Side-chain preferences in a minibinder for muconolactone Delta-isomerase

A tyrosine on a helix of the target, muconolactone Delta-isomerase, marks a site that also takes in aliphatic side chains, two loop prolines and a cluster of charged residues. The binder is a helical miniprotein of 88 residues. Nothing here comes from measurement; every structure and every outcome is computed.

Target sequence: MLFHVRMDVHIPLDMPADKANEIKAVEKAYSQDLQRQGKWRHIWRITGQYSNISIFDVESNEELHNILQGLPLYPYMNIEVMALNRHPSSVRDDDS

Starting binder sequence: SNNKANIILNAVYAFARELESEPYPEQEKSLEYVIDIFEDRYKMLKRQIKKAKDKKERRRLEDRAEMVGDAIDELERRLKEVRKKLAQ

Predicted complex (target, then binder):
Amino acid sequence: MLFHVRMDVHIPLDMPADKANEIKAVEKAYSQDLQRQGKWRHIWRITGQYSNISIFDVESNEELHNILQGLPLYPYMNIEVMALNRHPSSVRDDDS
Amino acid sequence: SNNKANIILNAVYAFARELESEPYPEQEKSLEYVIDIFEDRYKMLKRQIKKAKDKKERRRLEDRAEMVGDAIDELERRLKEVRKKLAQ
């Protein structure tokens, strides 16, 4: 099942920079592991913002929920989810 | 769902692998910060479990708290190893 996910990240301004960098390092490792599994299919920087647009390929909304709530930065995120279907005009195999 | 592995612990393994390329003083500092982060997450989960009214939601929170606890245990084990190296 495909999901479009927007994540807007708001790390508190008073968090020490070194601590924030370590949370980001664990977040990167978390995301890259799921990407290698094929579950986190795409991730793009939203230009000019500490935000991403991502495509997940997971078995259920429950699996997606567990992945999102497991993110180290989850407490500092606003998350928007849209369920996707293949569009009948699509020509790319990876749009499924 | 086929998502039964501890995805948080897997991220810890991947993080620690990347961290191993750093000098030991930097490894110690990084591990200490990440442990603090996960301990705060664990405390938040324990409070959420106490307040949860739905049985399925409580079980999901308990499972996540266990996954975070396992991740903390692994990070602490690695921190002990790094501190031993620094003492040499």

In the starting design, binder helix 1 lies against target Ala25, Val26 and Tyr30. Helix 2 runs from target Asp18, Lys19 and Glu22 to the loop around Pro75, and helix 3 reaches target Glu62, Asn66 and Gln69. Each variant is made from, and compared with, the best design so far, called the reference.

The I8L variant, altered in helix 1, is predicted to bind far more avidly than the starting design. Binder Ile8 only grazes target Tyr30 and Gly70, whereas leucine settles against Tyr30 and Pro72. Next door, binder Ile7 trades target Ile67 for Leu34. Moving the branch one carbon away from the backbone probably lets the same hydrophobic bulk reach both rings. This variant becomes the reference.

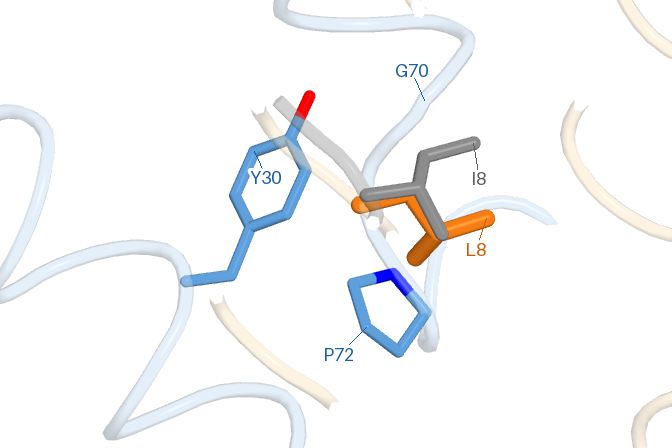
I8L beside target Tyr30, Gly70 and Pro72, with the old side chain gray, the new one orange and target residues blue. These views use one predicted model apiece and draw its polar contacts as dashes; the discussion ignores those that don't recur across predictions.

If Y33D is applied to helix 2, predicted binding drops sharply. Binder Tyr33 lies across target Asp18, Lys19 and Glu22. Aspartate keeps only the Lys19 contact and puts a negative charge near Asp18, while binder Ile37 loses touch with target Met15. Lost packing and charge repulsion may both contribute.

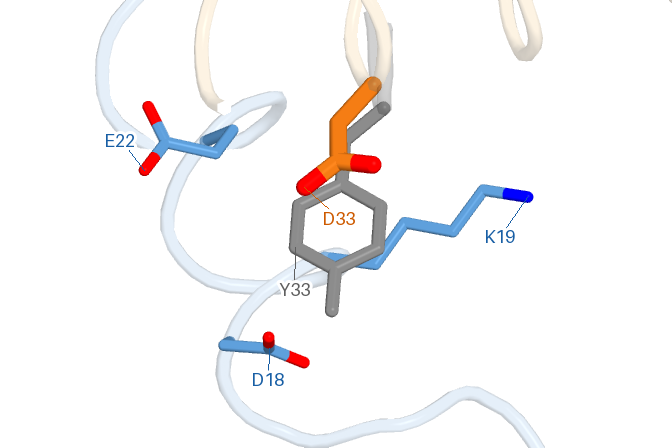
Y33D with target Asp18, Lys19 and Glu22.

D36A, a turn further along helix 2, lowers the computed affinity. Binder Asp36 rests against target Lys19 and forms a salt bridge with it, but alanine hardly reaches the lysine. The contact between binder Ile37 and target Met15 also goes. The charge pair appears worth having, and Asp36 stays.

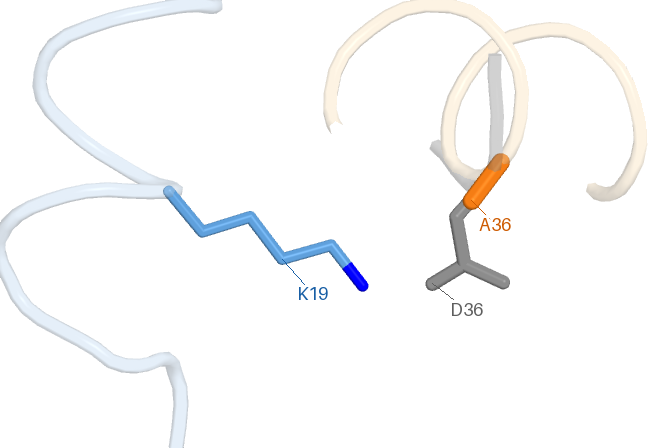
D36A with target Lys19.

Per the model, D36Y probably lowers affinity a great deal. The variant cannot be placed reliably on the target, so its contacts are unknown. Tyrosine cannot replace the salt bridge to target Lys19, and since it fares worse than alanine, its bulk may be an added burden.

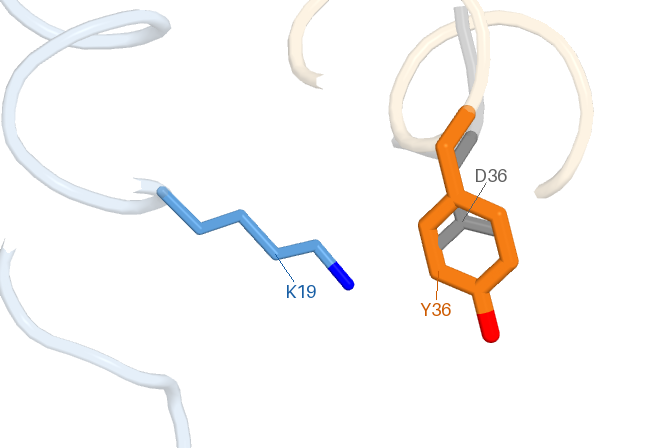
D36Y with target Lys19.

The Y33R variant is expected to bind far less avidly than the reference. Arginine might seem a natural partner for target Asp18 and Glu22, but no dependable complex emerges. Target Lys19 belongs to the same patch, and a neutral ring plausibly suits this mixture of charges better than a side chain of either sign.

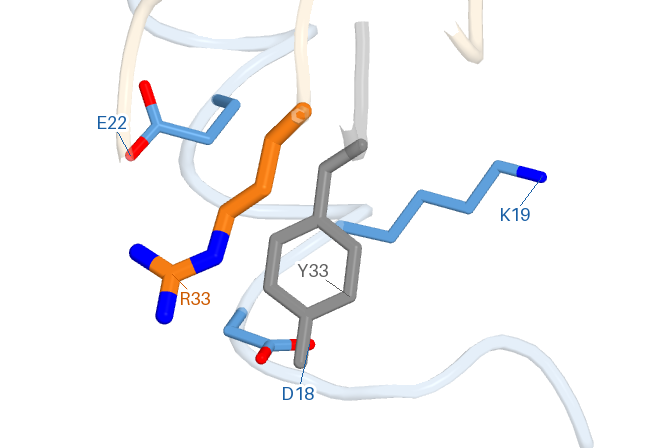
Y33R with target Asp18, Lys19 and Glu22.

With S30R in helix 2, modelled binding falls steeply. Binder Ser30 sits against target Glu22 and hydrogen-bonds to it. Arginine could in principle pair with that glutamate, but the model finds no convincing arrangement for the two proteins. A position where serine already reaches the target may have little room for so long a side chain.

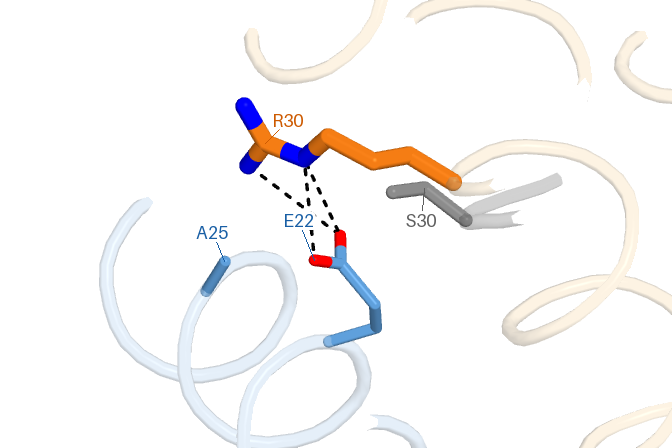
S30R with target Glu22 and Ala25.

The predicted effect of R41M, also in helix 2, is a large loss of affinity. Binder Arg41 hydrogen-bonds to the backbone of target Gln69 and Leu71 and leans on Pro75. Methionine touches target Pro72 and Pro75 but has no donor for backbone carbonyls, and binder Ile37 parts from target Met15. Extra proline packing seems a poor substitute for those hydrogen bonds.

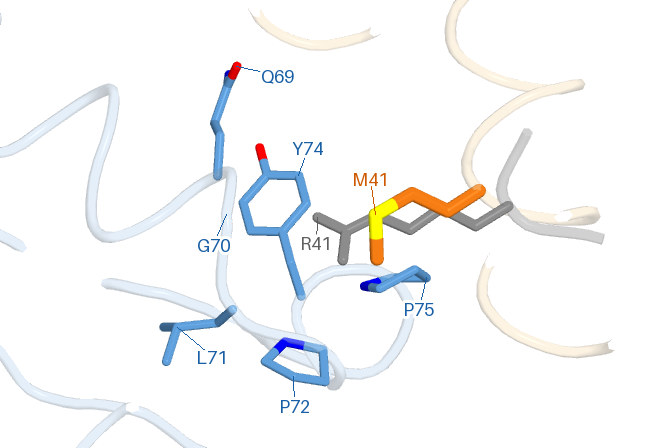
R41M with target Gln69, Leu71, Pro72, Pro75 and their neighbors.

According to the model, R41L probably weakens binding severely. Leucine likewise cannot make the arginine's hydrogen bonds to the target backbone, and here the binding mode is too uncertain to interpret. Both results suggest that this loop needs a polar partner despite its prolines.

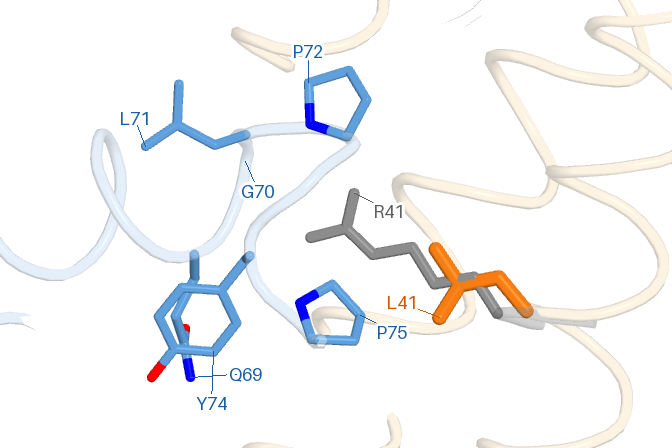
R41L with target Gln69, Leu71, Pro72, Pro75 and their neighbors.

The L8E variant is predicted to bind much more weakly than the reference. It yields no trustworthy placement of the binder. Binder Leu8 contacts the rings of target Tyr30 and Pro72, where a carboxylate would presumably shed water without finding a compensating charge. Leucine is kept.

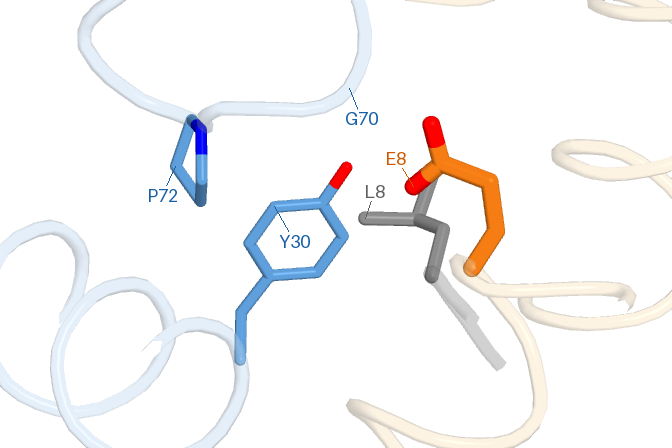
L8E with target Tyr30, Gly70 and Pro72.

If S30H is introduced, computed binding goes down by a wide margin. Histidine both touches target Glu22 and hydrogen-bonds to it, just as serine does, so the contacts do not explain the loss. Taken with S30R, the result suggests that small size matters at this position.

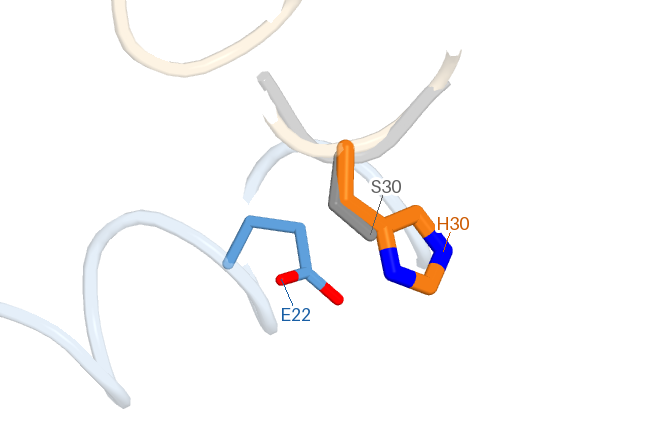
S30H with target Glu22.

R64V, in helix 3, raises the predicted affinity. Binder Arg64 hydrogen-bonds to target Asn66 and Gln69 in the starting design, but in the reference it merely rests against Gln69. Valine preserves that contact, and binder Met67 gains one with target Gly70. A compact side chain may let the helix settle better while giving up less flexibility on binding. The reference now carries I8L and R64V.

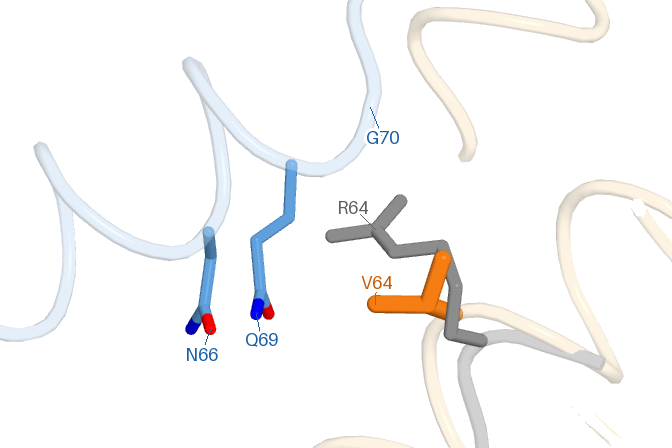
R64V with target Asn66, Gln69 and Gly70.

Per the model, A11I in helix 1 probably costs a great deal of affinity. Binder Ala11 fits its methyl group against target Ala29 and Tyr30. With isoleucine there is no reliable complex to inspect, but a reasonable inference is that the two helices approach too closely for a larger, branched residue.

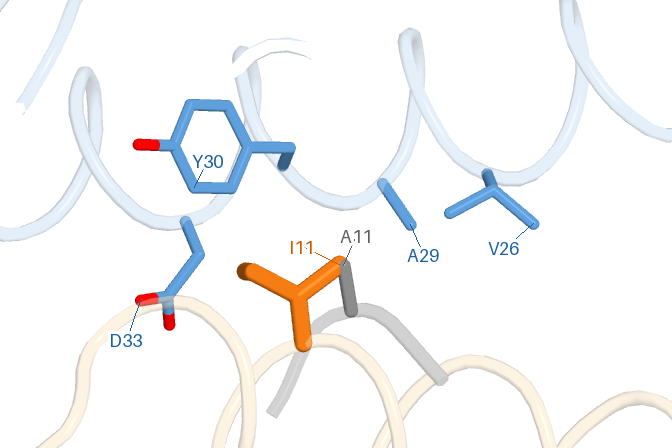
A11I with target Val26, Ala29, Tyr30 and Asp33.

The R60N variant, altered in helix 3, is expected to bind about as well as the reference. Binder Arg60 forms a salt bridge with target Glu62 and lies against His65, while asparagine only brushes His65 and Gln69. This charge pair apparently adds little, as is common for salt bridges exposed to water. The mutation is not carried forward.

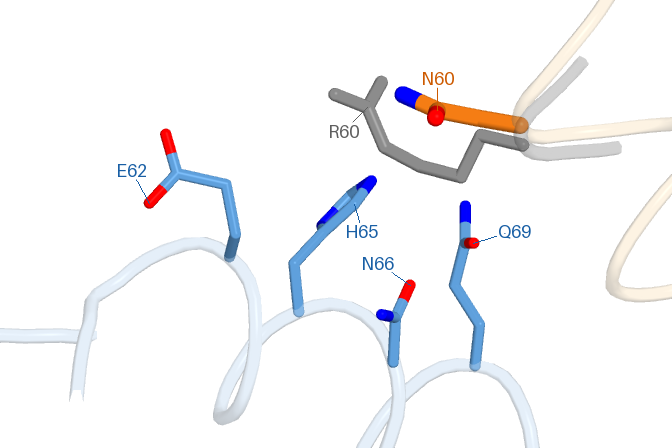
R60N with target Glu62, His65, Asn66 and Gln69.

When I7N is applied to helix 1, predicted binding goes up. Isoleucine and asparagine both contact target Tyr30 and Leu34, so the contacts leave the gain unexplained. With target Asp33 and Gln37 nearby, the surroundings may suit a polar amide, although no new hydrogen bond appears. I7N joins I8L and R64V in the reference.

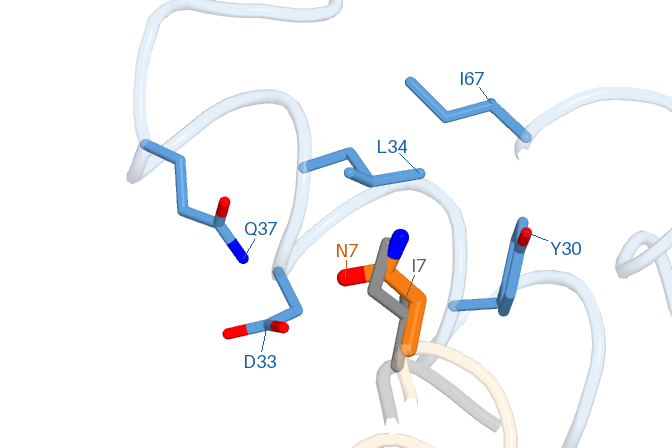
I7N with target Tyr30, Asp33, Leu34, Gln37 and Ile67.

The modelled effect of F38Y, in helix 2, is lower affinity. Both rings sit against target Ile23 and Pro72, but with tyrosine present, binder Leu8 loses its own contact with Pro72. The added hydroxyl may be awkward in this nonpolar cluster and disturb the neighboring packing. Phe38 stays in the binder.

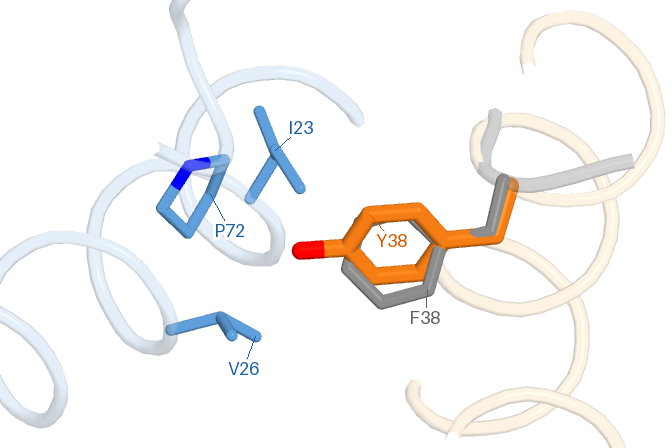
F38Y with target Ile23, Val26 and Pro72.

By the model's estimate, F38Q probably reduces affinity sharply. Glutamine only skims target Ile23 and Pro72, which the phenylalanine covers, and binder Arg41 loses its contact with target Tyr74. Tyrosine keeps the ring and costs less, so the position seems to favor a side chain that is both large and nonpolar.

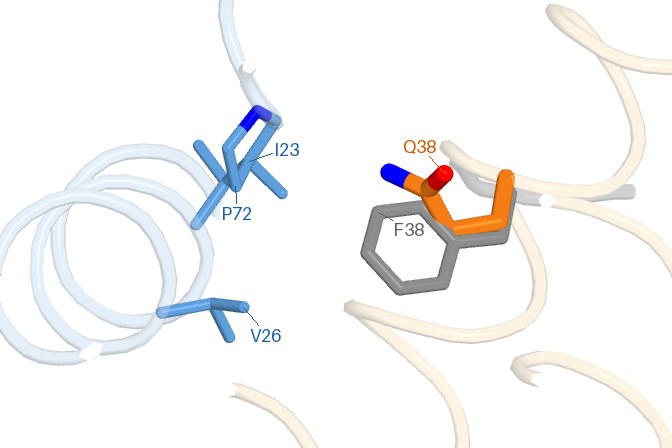
F38Q with target Ile23, Val26 and Pro72.

The R41E variant is predicted to bind far less avidly than the reference. Glutamate cannot donate hydrogen bonds to the backbone of target Gln69 and Leu71, and it makes only glancing contact with the loop. Elsewhere, binder Asn7, Asn10 and Gln48 gain hydrogen bonds to target Gln37, Asp33 and Gln69, respectively. Binder Tyr33 and Ile37 lose their packing with target Glu22 and Met15, and the salt bridge from binder Arg60 to target Glu62 breaks. The binder appears to shift without its arginine, and the new bonds do not compensate.

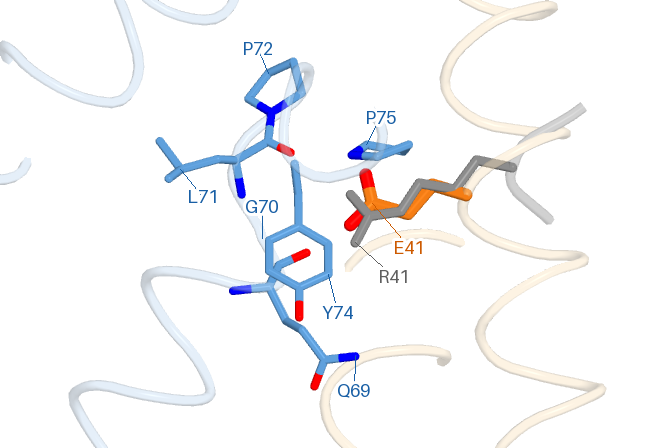
R41E with target Gln69, Leu71, Tyr74, Pro75 and their neighbors.

If Y33V is made, computed binding declines steeply. In the current reference, binder Tyr33 hydrogen-bonds to target Asp18 as well as covering Asp18, Lys19 and Glu22. Valine reaches only the last two. Binder Lys29 also loses its salt bridge to target Asp18, and binder Ser30 and Asp36 lose their packing against target Glu22 and Lys19. Because valine is uncharged, this points to the tyrosine's reach, ring and hydroxyl as useful in themselves.

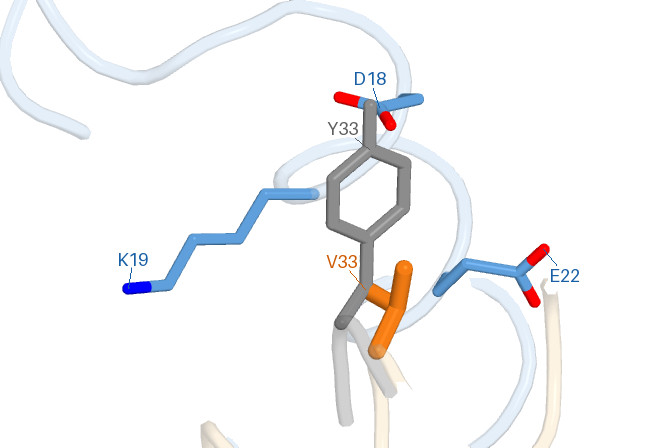
Y33V with target Asp18, Lys19 and Glu22.

The best design overall combines I7N, I8L and R64V. It is predicted to bind far better than the starting design, and its interface is modelled with confidence.

Final binder sequence: SNNKANNLLNAVYAFARELESEPYPEQEKSLEYVIDIFEDRYKMLKRQIKKAKDKKERRRLEDVAEMVGDAIDELERRLKEVRKKLAQ

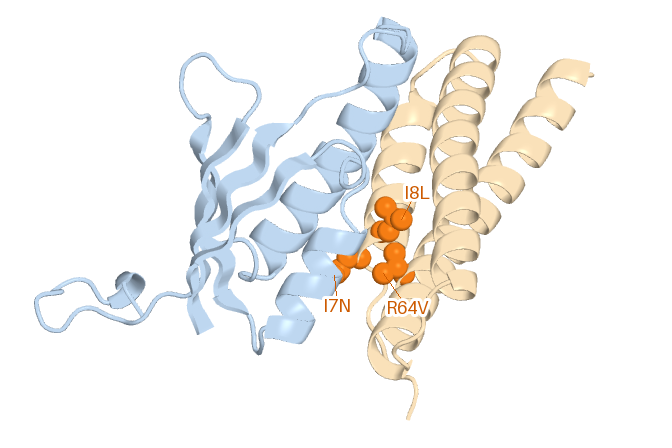
The final complex, with the target pale blue, the binder pale orange and the side chains changed by I7N, I8L and R64V as orange spheres.

The predictions favor a binder that fits nonpolar side chains closely to target Ile23, Tyr30 and Pro72. On this scaffold that means leucine at position 8, phenylalanine at 38 and a residue as small as alanine at 11. Charge at 8, added polarity at 38 and branched bulk at 11 are all disfavored. The target backbone at Gln69 and Leu71 is best served by a long hydrogen-bond donor, binder Arg41, and neither hydrophobic nor acidic replacements come close.

At the charged patch of target Asp18, Lys19 and Glu22, the predictions favor a small serine at binder position 30, a tyrosine spanning the patch from 33, and an aspartate at 36 to pair with the lysine. Larger residues at 30, charged or short ones at 33 and loss of the acid at 36 are best avoided. There is more freedom elsewhere on the binder: asparagine is preferred to isoleucine at 7, valine is preferred to arginine at 64, and the salt bridge from position 60 can be given up with little predicted effect.